The target was Peptidase propeptide and YPEB domain-containing protein from Thorsellia, possibly a single domain of it: MKTQFFPMLLVASLSILLPNTEVFAKKSEQEMVRDAVRRGEILPLKQILELVNAEFDGDIIEIELDEDDDEWVYEIKVLTPQNRILEIEIDARKGRILDVDHK

The starting binder was a nanobody (VHH) of 121 residues: QVQLQESGGGLVQAGGSLRLSCAASGRTSNIKSRGWFRQAPGTEREFVAAIILNLDYPYYADSVKGRFTISIDKAKNTVYLQMNSLKPEDTAVYYCAAYDRDPSGEKYLYWGQGTQVTVSS

Folding the sequences together gives this model.
Amino acid sequence: MKTQFFPMLLVASLSILLPNTEVFAKKSEQEMVRDAVRRGEILPLKQILELVNAEFDGDIIEIELDEDDDEWVYEIKVLTPQNRILEIEIDARKGRILDVDHK
Amino acid sequence: QVQLQESGGGLVQAGGSLRLSCAASGRTSNIKSRGWFRQAPGTEREFVAAIILNLDYPYYADSVKGRFTISIDKAKNTVYLQMNSLKPEDTAVYYCAAYDRDPSGEKYLYWGQGTQVTVSS
Repeated sequence: MKTQFFPMLLVASLSILLPNTEVFAKKSEQEMVRDAVRRGEILPLKQILELVNAEFDGDIIEIELDEDDDEWVYEIKVLTPQNRILEIEIDARKGRILDVDHK
Repeated sequence: QVQLQESGGGLVQAGGSLRLSCAASGRTSNIKSRGWFRQAPGTEREFVAAIILNLDYPYYADSVKGRFTISIDKAKNTVYLQMNSLKPEDTAVYYCAAYDRDPSGEKYLYWGQGTQVTVSS
């Protein structure tokens, strides 16, 4: 489990006494994704979404990046033409579909 | 629990521009994405654009890429669709939508009432 990588939490803790606390509180999931792509740990989001669009009929309405047991996983929700939501898990490193759940 | 209201539709000549607005009210803190769909007479409703809020990531149908831009003003709780280089085939009723997933995991899809866009040749 890689959720122990919160250097920003440690920096935010140490920075409580500094005037730039808002800078660390504003780190977004967008920045986390971009950093992971730049480090070569995951595929770019555009490539993942192209895979989803090629494999599933519908419109993407939610995207989350999650880290579990040393693995990066995209959790993507697609609204189908039948008004159902597909929940898709994709290995972010290799772009492999791990699970598809109809909810 | 969430109410959506579109505005900004109308009649415009081909090649022109319009900006649609979608104001959201009610309990909006759990909205995950906001978007636009459209429906022309005799067709099924089709996706136009959405923004994935946690990633600040816009996403477009191929038919509108490069011509339409989705954006959000979070202070006004309002999503915009800037539509440029309009074509007669863009004529439709445009609906805004919001996808909400609350902390318990329950999912809600909210729709506005629609605004007519007509592009004359």

Residues are numbered sequentially along each chain, without an antibody scheme. The site on the target had a helical part, including Glu29, Gln30, Leu45, Lys46, Leu49, Glu50 and Asn53, and a part made of strands, including the stretch from Asp59 to Glu64 along with Lys77, Leu79, Asn83, Ile85 and Glu87. Lys103 lay in a loop. The starting nanobody could not be placed on the target with confidence. All structures and outcomes here came from prediction rather than measurement.

The first design changed serine 33 to glycine in the binder's CDR1. Due to this substitution, the predicted interaction was undermined. Glycine removed a hydroxyl and allowed the backbone more freedom, but neither version had a reliable pose, so no contact could explain the result. The starting sequence remained the incumbent, meaning the best design so far.

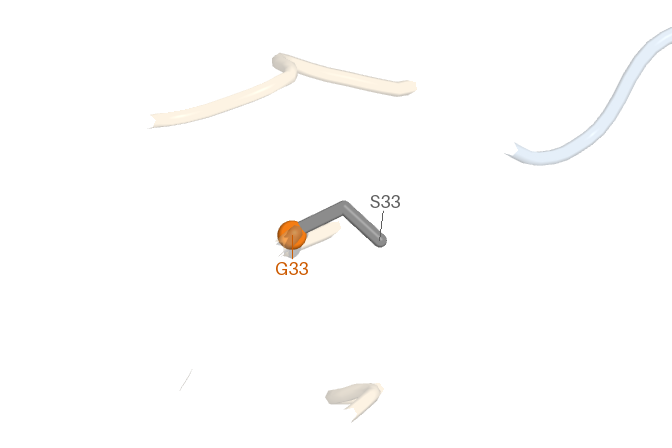
Serine 33 to glycine, with the old binder laid onto the new pose, the old side chain gray and the new one orange; target residues, blue in close-ups, are too distant to be drawn. These views use one predicted model apiece and draw its polar contacts as dashes; the text follows the consensus of the predictions, so the two can differ.

The next design took the neighbouring CDR1 residue from lysine 32 to asparagine, and predicted binding worsened. A long, positive side chain became a short, neutral one. That may have mattered near an acidic site, but the binder's placement was uncertain before and after, and the substitution was dropped.

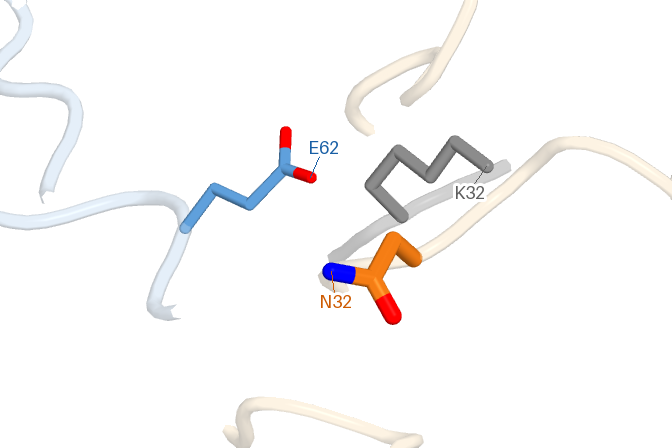
Lysine 32 to asparagine, shown with target Glu62.

Tyrosine 59 to phenylalanine, within CDR2, disfavored modelled binding to the target. The substitution kept the aromatic ring and removed only its hydroxyl. With no dependable pose for either version, that hydroxyl could not be assigned a partner. The incumbent kept its tyrosine.

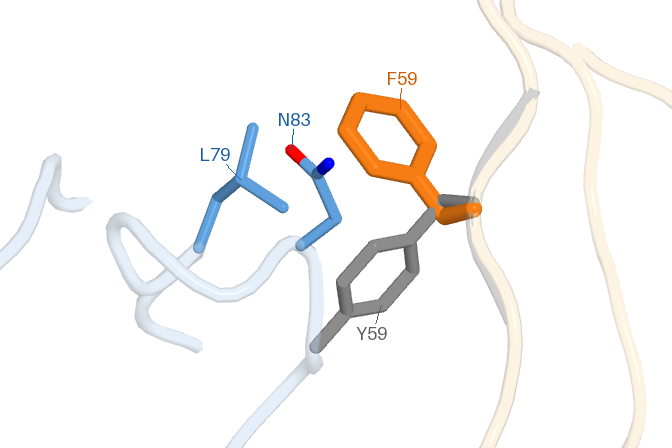
Tyrosine 59 to phenylalanine near target Leu79 and Asn83, with the old binder laid onto the new pose.

With tyrosine 99 to phenylalanine applied in CDR3, binding was predicted to be reduced. Here too a ring lost its hydrogen-bonding group, and the complex remained too uncertain to show why that hurt. The incumbent stood.

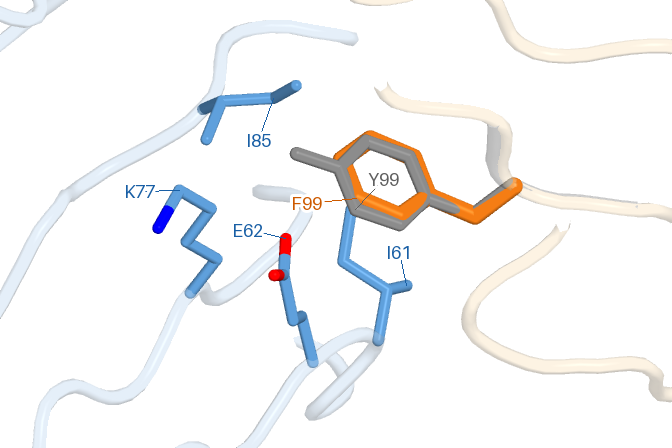
Tyrosine 99 to phenylalanine near target Ile61, Glu62, Lys77 and Ile85, with the old binder laid onto the new pose.

Due to a different substitution at that position, tyrosine 99 to glutamate, the computed interaction was weakened relative to the incumbent. A flexible, negative side chain replaced the ring, but the binder still found no settled position, leaving the cause unknown. Tyr99 was retained.

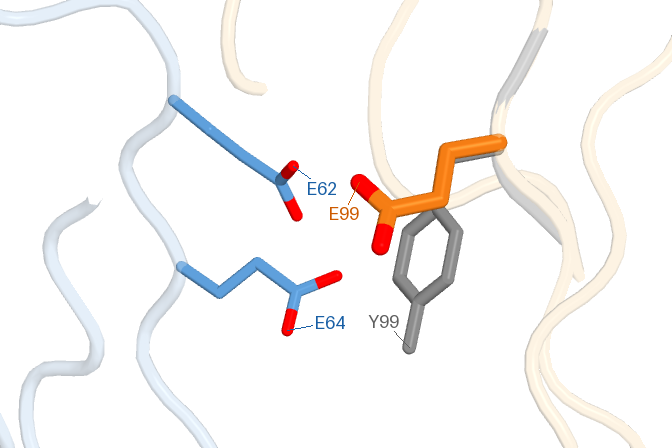
Tyrosine 99 to glutamate near target Glu62 and Glu64, with the old binder laid onto the new pose.

Next came isoleucine 52 to tyrosine in CDR2, and predicted binding improved greatly. The nanobody now took up a well-defined pose, in which its Tyr52 lay against target Ile60, Ile61 and Ile63 and formed a hydrogen bond to the backbone of Ile60. Tyrosine probably suited this strand because it offered both a broad ring for the nonpolar side chains and a hydroxyl for the exposed backbone, a combination isoleucine lacks. This design became the incumbent, and Tyr52 was carried forward.

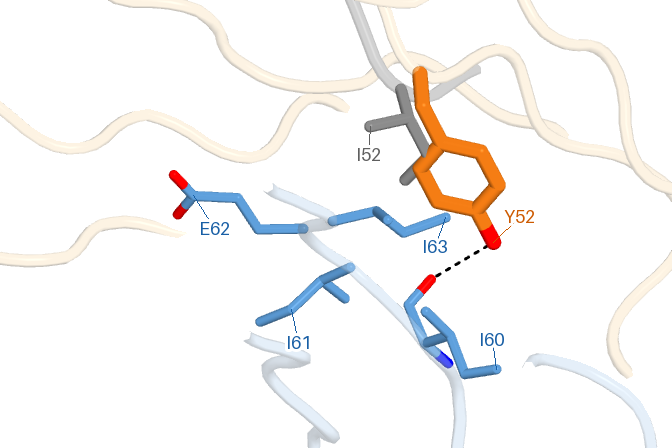
Isoleucine 52 to tyrosine, shown with target Ile60, Ile61, Glu62 and Ile63.

Tyrosine 59 to tryptophan, within CDR2 of the new incumbent, favored modelled binding. The tyrosine had rested on target Leu49 and hydrogen-bonded to Asn53. Tryptophan gave up that bond but spread across Lys46, Leu49 and Glu50 of the target helix. Lysine and glutamate have nonpolar stems on which a large ring can lie, and the wider coverage apparently outweighed the lost bond. Trp59 joined Tyr52 in the incumbent.

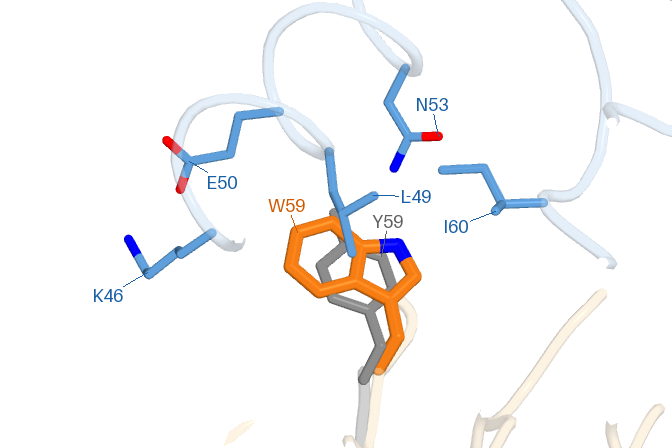
Tyrosine 59 to tryptophan, shown with target Lys46, Leu49, Glu50 and Asn53.

With tyrosine 52 to isoleucine and leucine 55 to alanine applied together in CDR2, expected binding was sharply reduced, and the pose became unreliable. Tyr52 had held the target strand around Ile60, while Leu55 had nestled against target Glu29, Leu45 and Ile63. Undoing the earlier gain at position 52 could have been enough to cause the loss, so the cost of the short alanine could not be judged. Neither substitution was kept.

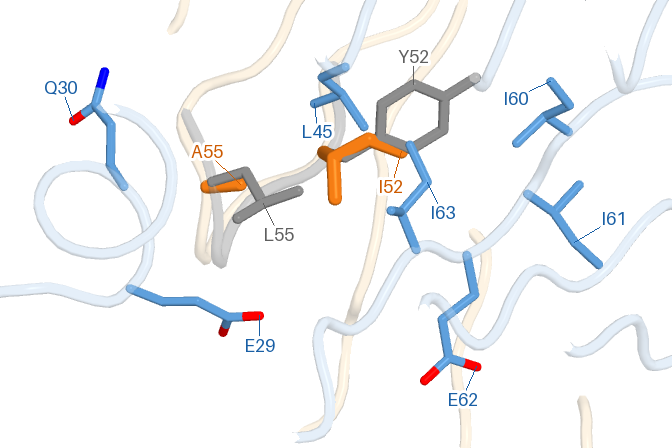
Tyrosine 52 to isoleucine and leucine 55 to alanine, laid onto the earlier pose near target Glu29, Leu45, Ile60, Ile61 and Ile63.

Due to leucine 55 to methionine, the predicted interaction was undermined. Methionine kept leucine's contacts with target Glu29, Leu45 and Ile63 and reached further, to Val33, Glu64 and Leu65. Binder Asp56 also came to rest against target Gln30. These added contacts did not explain the decline, although a flexible methionine may cost more to hold in place than a branched leucine. The incumbent kept Leu55.

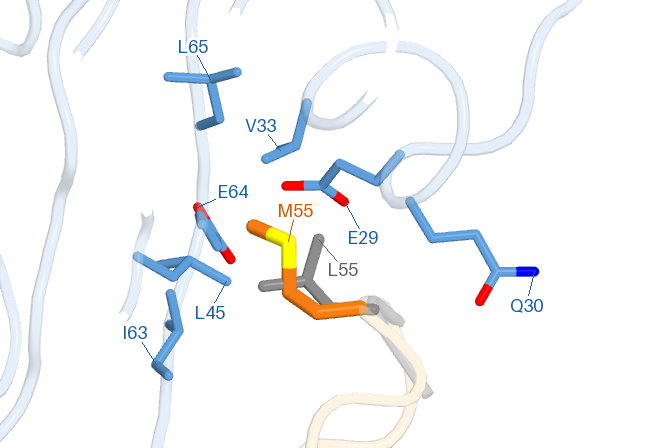
Leucine 55 to methionine, shown with target Glu29, Val33, Leu45, Ile63, Glu64 and Leu65.

The following design changed tryptophan 59 to phenylalanine, and computed binding worsened severely. The tryptophan had covered target Lys46, Leu49 and Glu50, whereas the phenylalanine design could not be placed reliably. Since tyrosine here had also supported a defined pose once Tyr52 was present, an aromatic ring alone seemed insufficient. The position may have needed the longer reach or the polar group that both tyrosine and tryptophan provide. Trp59 stayed.

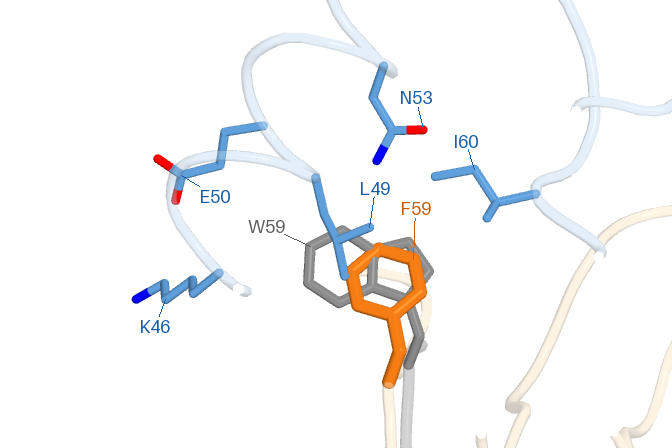
Tryptophan 59 to phenylalanine, shown with target Lys46, Leu49, Glu50 and Asn53.

Tyrosine 99 to valine, within CDR3, had a roughly neutral influence on predicted binding. Tyrosine had touched target Ile61 and Glu62, and the smaller valine retained only Ile61. Elsewhere, the binder's framework Arg45 gained a hydrogen bond to target Asn83, while its Lys107 lost contact with target Ile85. A modest nonpolar contact with Ile61 may have sufficed, or the gains and losses may have cancelled. The incumbent was unchanged.

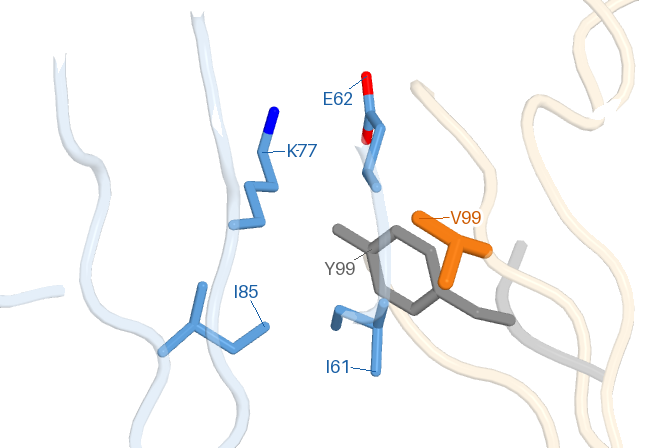
Tyrosine 99 to valine, shown with target Ile61, Glu62, Lys77 and Ile85.

With tyrosine 52 to arginine in CDR2 and arginine 101 to glutamine in CDR3, modelled binding was greatly reduced, and no trustworthy pose remained. Arg101 had formed salt bridges with target Glu62 and Glu64, despite lying near the positive Lys77, and neutral glutamine could not replace that attraction. Arginine at position 52, meanwhile, put a charge where a ring had met the target's isoleucines. Either could have been responsible, and both were discarded.

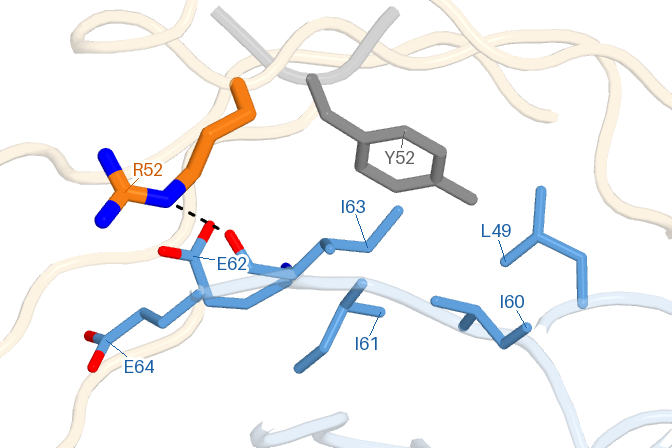
Tyrosine 52 to arginine, shown with target Leu49 and the strand from Ile60 to Glu64.

Due to leucine 109 to glutamine in CDR3, the computed interaction was badly undermined, and the binder's placement became uncertain. Leu109 had only grazed target Leu79, so its direct contact did not account for so large a loss. The leucine may have helped to support the shape of CDR3 in a way that a polar amide could not. It remained in the incumbent.

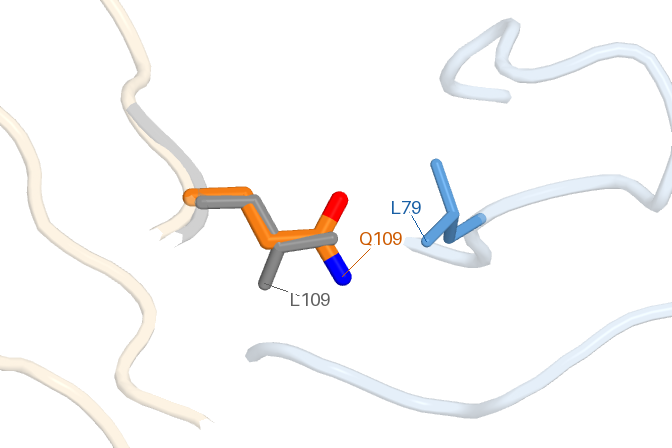
Leucine 109 to glutamine, laid onto the earlier pose near target Leu79.

Another design changed serine 33 to isoleucine in CDR1, and predicted binding became far worse. In the incumbent, Ser33 had hydrogen-bonded to the backbone of target Ile61. The isoleucine side chain could not make that bond, and its bulk may have crowded the strand; the design had no dependable pose. Together with the earlier glycine result, this suggested a need for the hydroxyl as well as small size. Ser33 was kept.

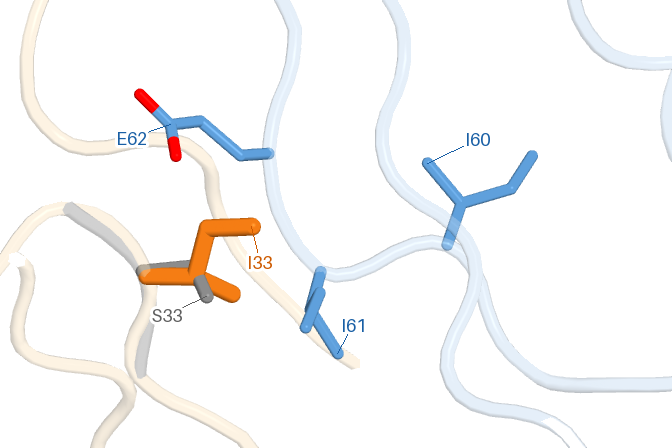
Serine 33 to isoleucine, laid onto the earlier pose near target Ile60, Ile61 and Glu62.

Tyrosine 52 to valine, combined with lysine 107 to asparagine within CDR3, strongly disfavored modelled binding and left the pose unresolved. Valine had neither the ring nor the hydroxyl that Tyr52 had presented to the target around Ile60, and asparagine shortened a side chain that had leaned on target Ile85. The result resembled those with isoleucine at position 52, but the paired substitutions could not be judged separately. The incumbent stood.

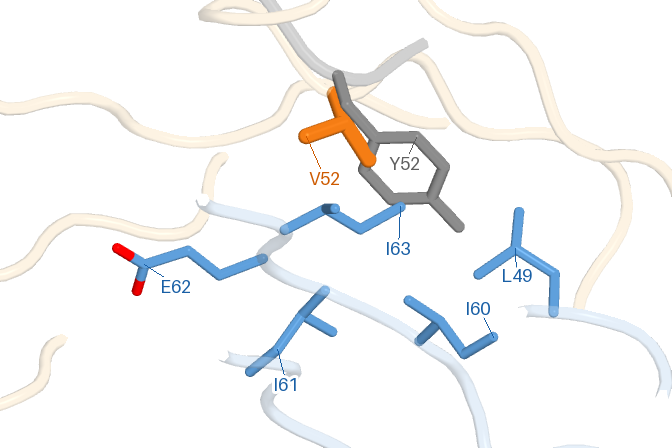
Tyrosine 52 to valine, shown with target Leu49, Ile60, Ile61, Glu62 and Ile63.

With aspartate 100 to glutamate and lysine 107 to glutamate applied in CDR3, binding was predicted to be enhanced. Position 100 made no lasting contact with the target in either form. Glu107 preserved the contact with target Ile85 and added salt bridges to Lys77 and Lys103, although it also lay near the negative Glu87. Elsewhere, binder Tyr52 extended its packing to target Leu49 and Glu62, and the backbone of binder Leu55 gained a hydrogen bond to target Gln30. Reversing the charge beside the target's lysines was a plausible explanation, but neither substitution was tested alone. Both entered the incumbent.

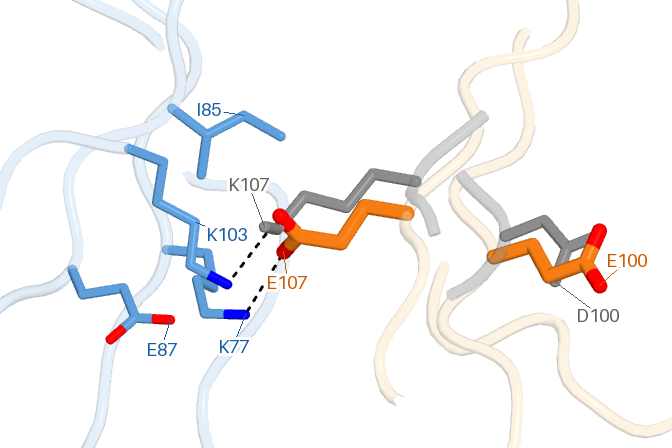
Lysine 107 to glutamate and aspartate 100 to glutamate, shown with target Lys77, Ile85, Glu87 and Lys103.

Due to tyrosine 52 to valine and tyrosine 99 to aspartate, the predicted interaction was severely weakened, and the defined pose was lost. Tyr52 had spanned target Leu49 and the strand from Ile60 to Ile63. Tyr99 had lain against target Ile61 and Glu62 and, in this incumbent, hydrogen-bonded to Lys77. The design removed both rings and may have brought a negative charge close to Glu62. The share of each substitution was unknown, and neither was adopted.

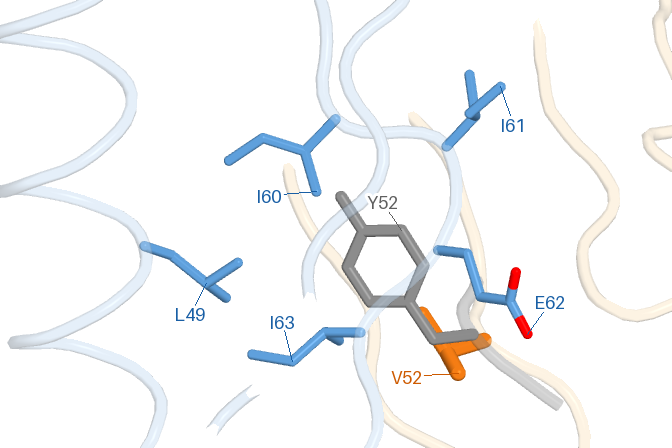
Tyrosine 52 to valine, laid onto the earlier pose near target Leu49 and the strand from Ile60 to Ile63.

The best design overall therefore carried isoleucine 52 to tyrosine, tyrosine 59 to tryptophan, aspartate 100 to glutamate and lysine 107 to glutamate. It had a confidently modelled interface and was predicted to bind far better than the starting nanobody.

Its sequence was: QVQLQESGGGLVQAGGSLRLSCAASGRTSNIKSRGWFRQAPGTEREFVAAIYLNLDYPWYADSVKGRFTISIDKAKNTVYLQMNSLKPEDTAVYYCAAYERDPSGEEYLYWGQGTQVTVSS

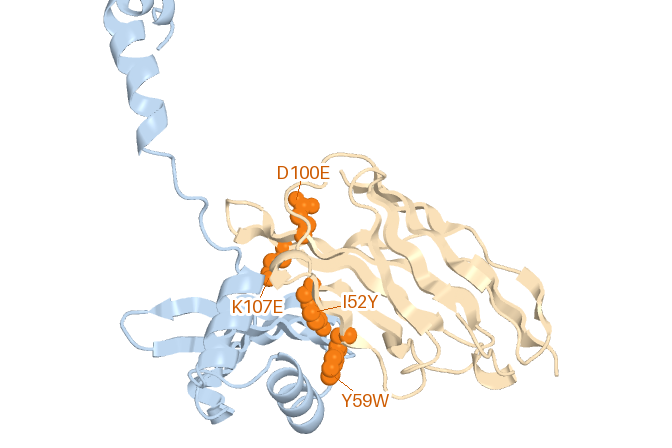
The whole final complex, with the target pale blue, the binder pale orange and the side chains that differ from the start as orange spheres.

The predictions favored a binder that met the target strand from Ile60 to Ile63 with both nonpolar packing and hydrogen bonds to the backbone. Tyrosine at binder position 52 gave the largest gain, and a small, hydroxyl-bearing serine was preferred at 33. Against the target helices, they favored a broad tryptophan at 59 and leucine over methionine at 55. In CDR3 they favored keeping the nonpolar Leu109, while position 99 accepted either tyrosine or valine. They also appeared to favor complementary charges, with binder Arg101 facing target Glu62 and Glu64 and binder Glu107, accompanied by Glu100, facing target Lys77 and Lys103, though that evidence came only from paired substitutions.

The clearest choices to avoid, by prediction, were phenylalanine at 59, isoleucine at 33 and glutamine at 109. Every design that gave up Tyr52 also fared far worse, although each carried a second substitution.